# Shaping a nanobody against a sigma-70 region 4 protein

The target is an RNA polymerase sigma-70 region 4 domain-containing protein from a Poribacteria bacterium, possibly just one domain of it. The site is largely helical, with hydrophobic and aromatic side chains bordered by charged ones.

Target sequence: MTDSTTTRLAEADETMAHVKQAVAELSPKQKQVFILRYYQDLALREIGEVMGLQIGTIKSHLFNALRNLRQLLADYVQI

Starting nanobody, 125 residues: QVQLQESGGGTVQPGGSLKLSCSAAPEIVGEILVMGWFRQAPGQEREFVAGILWSGGSTYYADSVKGRFTISRDNAMNAVYLQMNSVKAEDTAVYYCAAAILLLRARRASAYYYWGQGTQVTVSS

The predicted pose of the binder on its target:
Amino acid sequence: MTDSTTTRLAEADETMAHVKQAVAELSPKQKQVFILRYYQDLALREIGEVMGLQIGTIKSHLFNALRNLRQLLADYVQI
Amino acid sequence: QVQLQESGGGTVQPGGSLKLSCSAAPEIVGEILVMGWFRQAPGQEREFVAGILWSGGSTYYADSVKGRFTISRDNAMNAVYLQMNSVKAEDTAVYYCAAAILLLRARRASAYYYWGQGTQVTVSS
Repeated sequence: MTDSTTTRLAEADETMAHVKQAVAELSPKQKQVFILRYYQDLALREIGEVMGLQIGTIKSHLFNALRNLRQLLADYVQI
Repeated sequence: QVQLQESGGGTVQPGGSLKLSCSAAPEIVGEILVMGWFRQAPGQEREFVAGILWSGGSTYYADSVKGRFTISRDNAMNAVYLQMNSVKAEDTAVYYCAAAILLLRARRASAYYYWGQGTQVTVSS
């Protein structure tokens, strides 16, 4: 029990640092959509209102952000 | 076209059992890293119920359902299931299937890109 719990806590802190680094490599719009979704927990509609973009455009930026981040974070896992 | 489709919702008595299913459309299966179940009762925020890693099949649960609910997957059917046992009144909610394409903060709803339309589960005597 101890190894799994300790590993998750350490990975959470380290993953956040790697996430911030990877997010810095996204395009400006991809970065803003990802931050609003993942860190501010805004619904896609709300993100569209904040950014003045339609839902379809927000979904496209988010999908591309997530795929780029998947490649940049390939060695990290956070549940 | 629907990318995630839930089924199996309905009415069940307290202490009873119900099995939910979720199928993923073939065009999204290659992108999925995590499948999960969330639920939302009226007036409440959507909450995590259970998740399964697509690779390796590791499972994890919200504390409120541990020991009562089991998530599983069928490799051949591109499907996940939620076996709900010993159900309680507080399990009444709309249950949503969701899929994540980035393995990050997978207990949060914001981590999931694809969502089903939801299936109602009602626990009533």

Numbering runs sequentially along each chain, without an antibody scheme. All structures and binding outcomes here are predicted by computer, and none is measured. Each variant is built on and compared with the reference, the best design so far. Substitutions always belong to the binder, whose three binding loops are CDR1, CDR2 and CDR3.

## 1. Leu102Ile and Leu103Pro

This variant's predicted grip on the target is looser than before. In the reference, both leucines sit in CDR3: Leu102 rests on target Leu66, Leu69 and Arg70, and Leu103 on target Val77 and Ile79. The variant cannot be placed reliably, so neither substitution can be singled out. The reference stays.

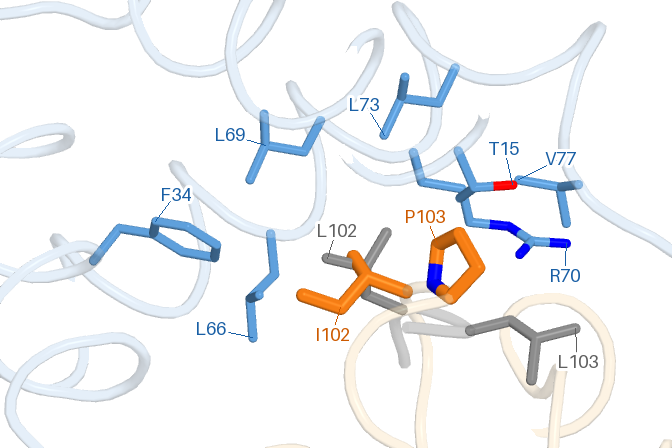
Leu102Ile and Leu103Pro near target Leu66, Leu69, Arg70 and Val77, with old side chains gray, new ones orange and target residues blue. The close-ups each come from a single predicted structure, whose polar contacts are dashed; only those that persist from model to model count as bonds in the text.

## 2. Leu53Phe and Ile101Thr

Our model suggests that this pair greatly hinders recognition of the target. Leu53 in CDR2 originally touches target Ile79, while Ile101 in CDR3 covers target Phe63 and Leu66. Polar threonine may suit that oily patch poorly, or phenylalanine may crowd its surroundings, but no dependable pose emerges to decide. Both are dropped.

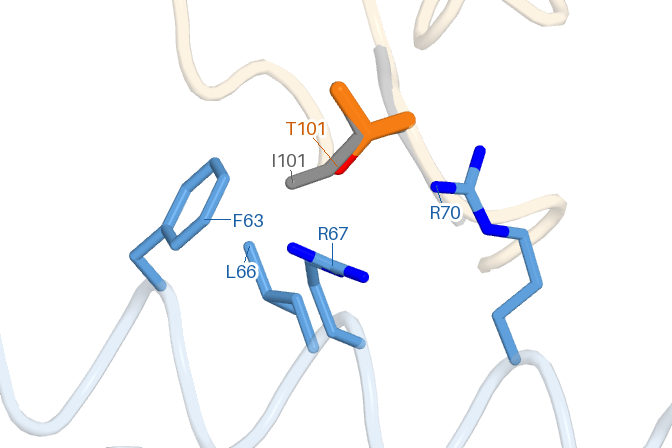
Ile101Thr, overlaid on the earlier pose, near target Phe63, Leu66 and Arg70.

## 3. Leu104Thr and Tyr113Trp

Carrying these CDR3 substitutions, the binder is expected to attach far less firmly. Leu104 normally meets target Val19, Tyr38 and Gln78. Tyr113 lies against target Leu62, Phe63 and Leu66 and hydrogen-bonds to the backbone of target Lys59. Threonine offers less hydrophobic surface and tryptophan lacks the hydroxyl; with the pose uncertain, either could matter. Neither is kept.

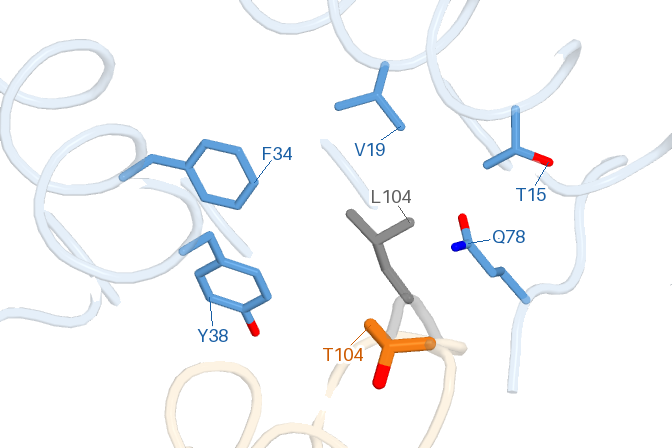
Leu104Thr, overlaid on the earlier pose, near target Val19, Tyr38 and Gln78.

## 4. Leu33Ala

This variant is predicted to bind more strongly than the reference. Leu33 in CDR1 leans on target Arg70, which alanine only grazes, while binder Glu31 gains contact with target Phe63. Removing bulk may let the loop settle more favorably. This becomes the reference.

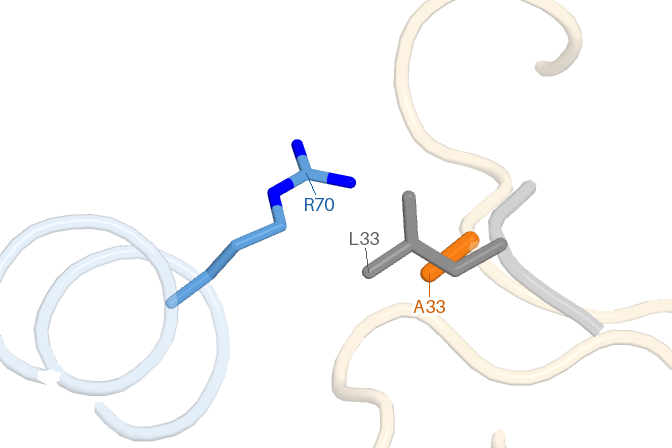
Leu33Ala beside target Arg70.

## 5. Leu102Ile

The Leu102Ile variant's modelled grip is looser than before. Isoleucine keeps leucine's contacts with target Leu66, Leu69 and Arg70 and adds target Tyr38, so the contacts do not explain the loss. Its branch, closer to the backbone, may fit less comfortably. Leucine stays.

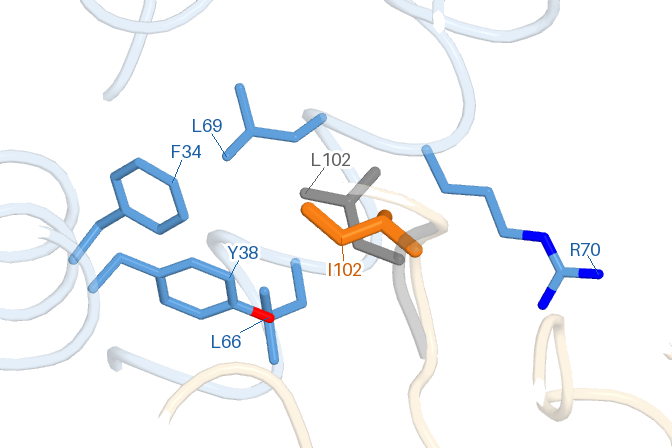
Leu102Ile among target Tyr38, Leu66, Leu69 and Arg70.

## 6. Gly30Gln and Leu104Tyr

Our model suggests that these substitutions enhance recognition. Position 30 in CDR1 only brushes target Arg70, before and after. Where Leu104 touches target Val19 and Tyr38, tyrosine also reaches Phe34, Tyr39 and Gln78 and hydrogen-bonds to Tyr39. A ring with a polar tip plausibly suits this aromatic cluster, although its effect is not isolated. Both enter the reference.

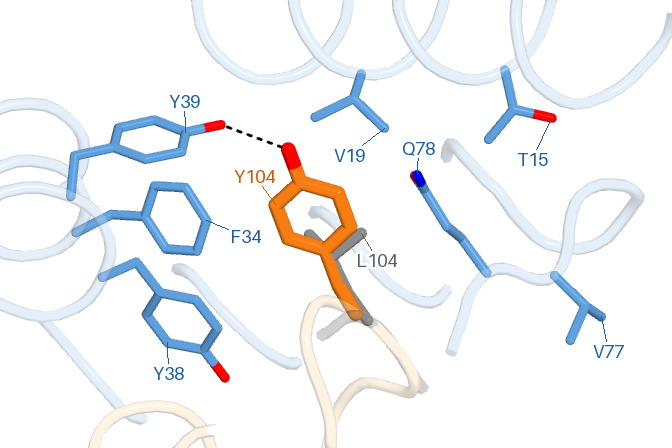
Leu104Tyr among target Val19, Phe34, Tyr38, Tyr39 and Gln78.

## 7. Tyr104Asn and Arg108Asp

With this pair, the binder is expected to attach much less firmly. Asparagine removes the ring from the aromatic cluster. Further along CDR3, Arg108 forms a salt bridge with target Asp41, which an aspartate would tend to repel. Both explanations are plausible, but there is no trustworthy pose to check them against. The reference stands.

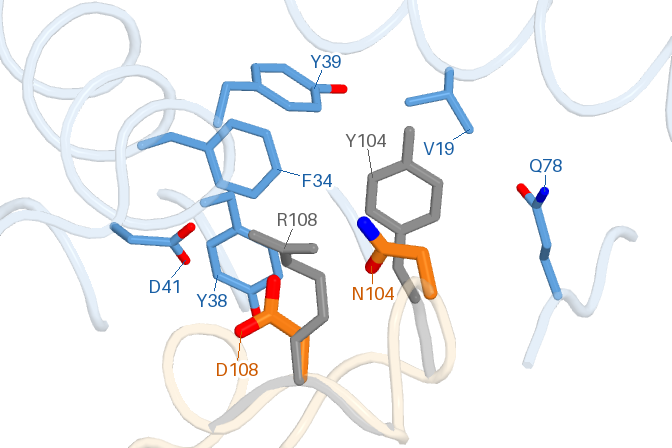
Tyr104Asn and Arg108Asp, overlaid on the earlier pose, near target Phe34, Tyr38, Tyr39 and Asp41.

## 8. Gln30Trp and Glu31Val

This CDR1 variant is computed to bind less strongly than the reference. Tryptophan finds new contacts with target Lys59, Leu62 and Phe63. Valine keeps the backbone hydrogen bond to target Arg70 and touches Leu66, but loses glutamate's salt bridge to Arg67 and its contact with Phe63.

The pose shifts: binder Ile101 trades target Phe63 for Phe34 and Tyr38, and binder Leu102 trades target Leu66 and Arg70 for Val19. The added hydrophobic contacts apparently fail to offset the losses, and the pair is discarded.

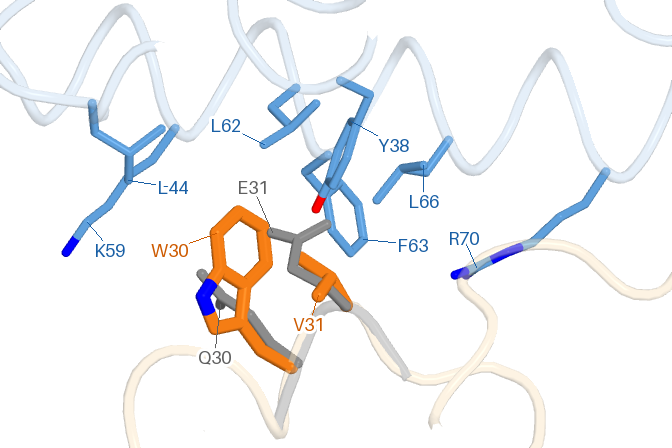
Gln30Trp and Glu31Val near target Lys59, Leu62, Phe63 and Leu66, with the old binder overlaid on the new pose.

## 9. Leu53Asp and Tyr104Asn

This variant's predicted grip is far looser than before, and its placement is unreliable. Aspartate puts a charge where Leu53 skims the target's hydrophobic Ile79, and asparagine again replaces the tyrosine ring. Two large losses sharing Tyr104Asn cast suspicion on it without isolating it. Neither substitution is retained.

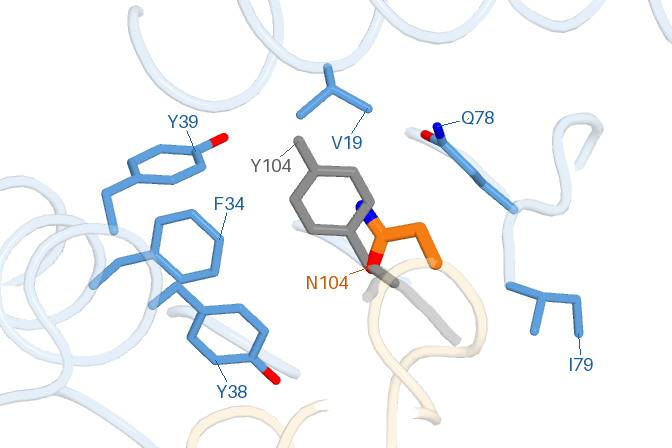
Tyr104Asn, overlaid on the earlier pose, near target Val19, Phe34, Tyr38 and Tyr39.

## 10. Tyr104Val and Ser110Asp

Our model suggests that this pair severely hinders recognition. Valine is hydrophobic but probably too short to span tyrosine's contacts. Ser110 in CDR3 hydrogen-bonds to target Arg37 through its backbone and also to target Asp41, so aspartate could bring like charges together. No clear pose results, and the reference is unchanged.

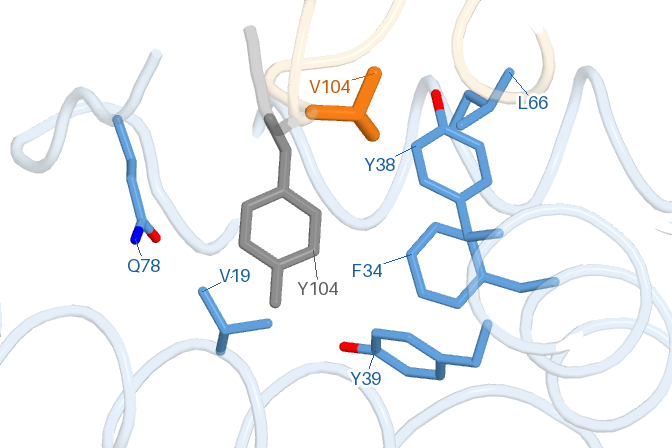
Tyr104Val, overlaid on the earlier pose, near target Val19, Phe34, Tyr38 and Tyr39.

## 11. Leu102Glu and Ala111Thr

Carrying these substitutions, the binder is expected to attach far less firmly. Glutamate risks burying a charge against target Leu66 and Leu69. Ala111 in CDR3 nestles against target Tyr38 and hydrogen-bonds to it through the backbone, perhaps leaving little room for threonine. Lacking a credible pose, these remain guesses. Both are set aside.

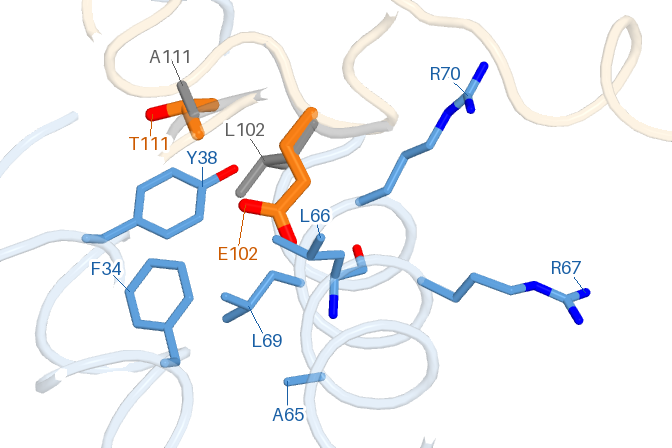
Leu102Glu and Ala111Thr, overlaid on the earlier pose, near target Tyr38, Leu66 and Leu69.

## 12. Arg105Gln and Arg108Tyr

This variant is predicted to bind much more weakly than the reference. In CDR3, Arg105 lies against target Tyr39 and Arg108 pairs with target Asp41. Both replacements remove positive charge, which can favor aromatic rings as well as acids. The pose is unresolved, and both arginines stay.

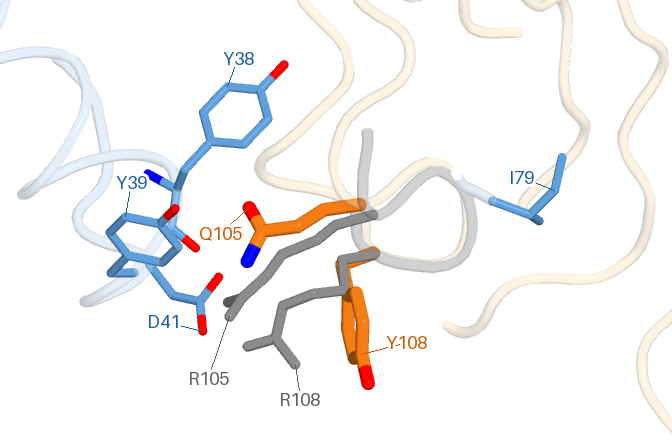
Arg105Gln and Arg108Tyr, overlaid on the earlier pose, near target Tyr39 and Asp41.

## 13. Arg108Leu

The Arg108Leu variant's computed grip is looser than before. The salt bridge to target Asp41 disappears, leucine finds no lasting partner, and binder Ser110 no longer packs against Asp41. This single substitution supports a role for the charge pair, consistent with the aspartate and tyrosine variants. Arginine is retained.

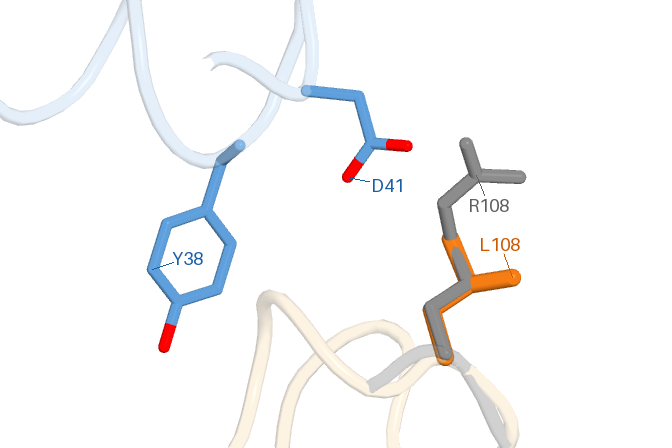
Arg108Leu near target Tyr38 and Asp41.

## 14. Tyr60Phe and Leu103Pro

Our model suggests that this pair enhances recognition. Tyr60, by CDR2, touches target Ile79, whereas phenylalanine meets target Ala10 and Glu11. Proline keeps Leu103's contact with target Val77, exchanges Ile79 for Thr6, and forms a backbone-to-backbone hydrogen bond with target Ala10.

Both positions now engage the target's N-terminal helix, perhaps helped by a stiffer CDR3 and a less polar ring. Proline also appears in variant 1, with a different partner and background, so neither result reveals its own effect. Both substitutions join the reference.

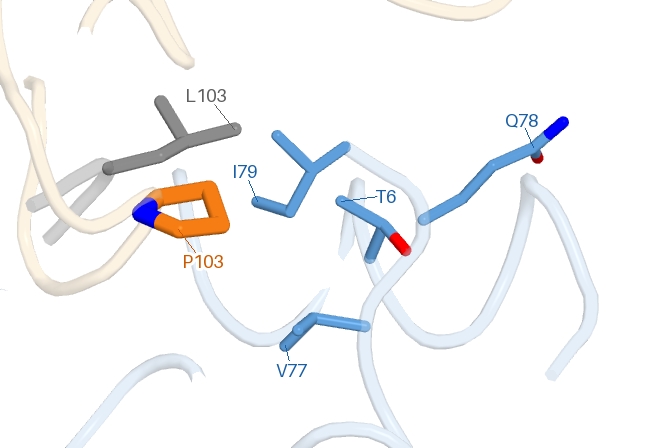
Leu103Pro near target Thr6, Val77 and Ile79.

## 15. Arg105Phe

Carrying Arg105Phe, the binder is expected to attach far less firmly. Arg105 now has a backbone hydrogen bond with target Leu9 alongside its Tyr39 contact; phenylalanine merely grazes target Met16 and Tyr38. The pose shifts, and despite some new contacts, binder Tyr104 loses target Phe34, Tyr38 and its hydrogen bond to Tyr39. Arginine may therefore help seat its neighbor, and it stays.

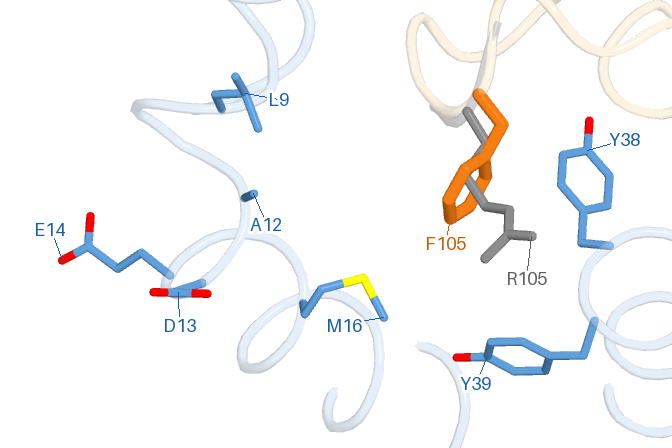
Arg105Phe near target Leu9, Met16, Tyr38 and Tyr39.

## 16. Leu53Ile and Phe60Ala

This variant is modelled to bind less strongly than the reference. Leu53 now rests on target Thr6 and Thr7, and Phe60 on Ala10 and Glu11. Isoleucine instead contacts target Ile79, which alanine scarcely reaches. Binder Leu102 gains target Phe34 and binder Ala106 gains Ile79, apparently too little to replace the helix contacts. The reference holds.

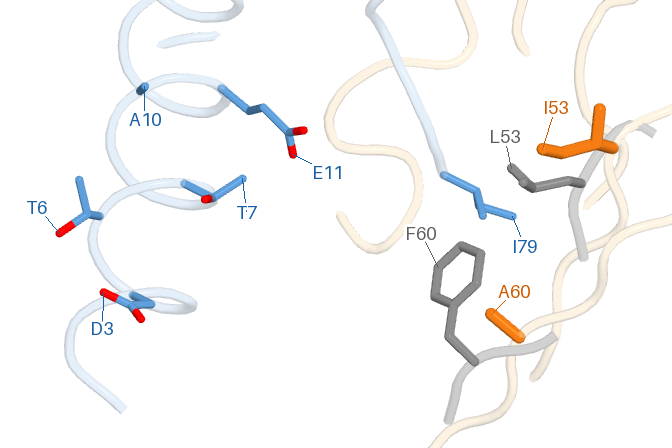
Leu53Ile and Phe60Ala near target Thr6, Thr7, Ala10, Glu11 and Ile79.

## 17. Tyr104Leu and Ser110Gly

This variant's predicted grip is much looser than before. In a shifted pose, leucine touches only target Tyr38 and Val77, giving up most of tyrosine's network, including hydrogen bonds to target Tyr39 and the Glu14 backbone. Glycine loses serine's bonds to target Arg37 and Asp41, and binder Ala111 loses its bond to Tyr38. Leucine served in earlier references, so the large loss may reflect the glycine or the changed background. Neither is kept.

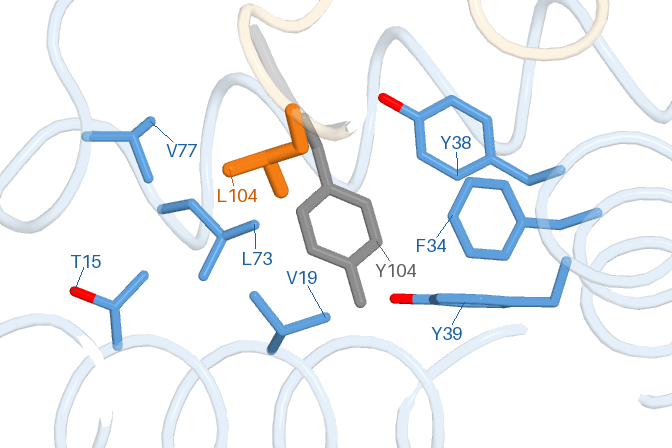
Tyr104Leu near target Val19, Phe34, Tyr38, Tyr39 and Val77.

## What this target wants from a binder

The best design is variant 14, carrying Gly30Gln, Leu33Ala, Tyr60Phe, Leu103Pro and Leu104Tyr. It is predicted to bind far better than the start, with a confidently modelled interface.

Final sequence: QVQLQESGGGTVQPGGSLKLSCSAAPEIVQEIAVMGWFRQAPGQEREFVAGILWSGGSTFYADSVKGRFTISRDNAMNAVYLQMNSVKAEDTAVYYCAAAILPYRARRASAYYYWGQGTQVTVSS

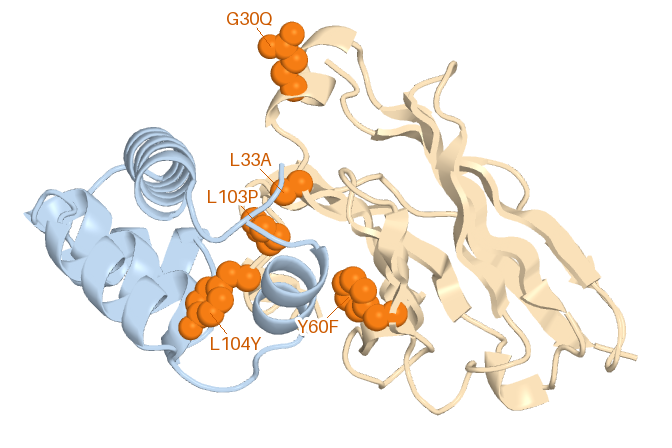
The final complex, with the target pale blue, the binder pale orange and side chains that differ from the start as orange spheres.

The predictions favor a hydrophobic CDR3 core: binder Ile101, Leu102 and Tyr113 cover the target's helix around Phe63 and Leu66, while binder Tyr104 offers a ring and hydroxyl to target Phe34, Tyr38 and Tyr39. Binder Leu53, Phe60 and Pro103 add nonpolar contacts with the N-terminal helix.

Around that core, they favor complementary polar groups: binder Glu31 with target Arg67, binder Arg105 against target Tyr39, and binder Arg108 and Ser110 with target Asp41. Alanine is favored over leucine at binder position 33, and the small Ala111 sits close against target Tyr38.

Single substitutions argue against isoleucine at binder position 102, phenylalanine at 105 and leucine at 108. Paired ones suggest, less certainly, avoiding smaller side chains at 104, polar or charged ones at 101 and 102, and acids facing target Asp41.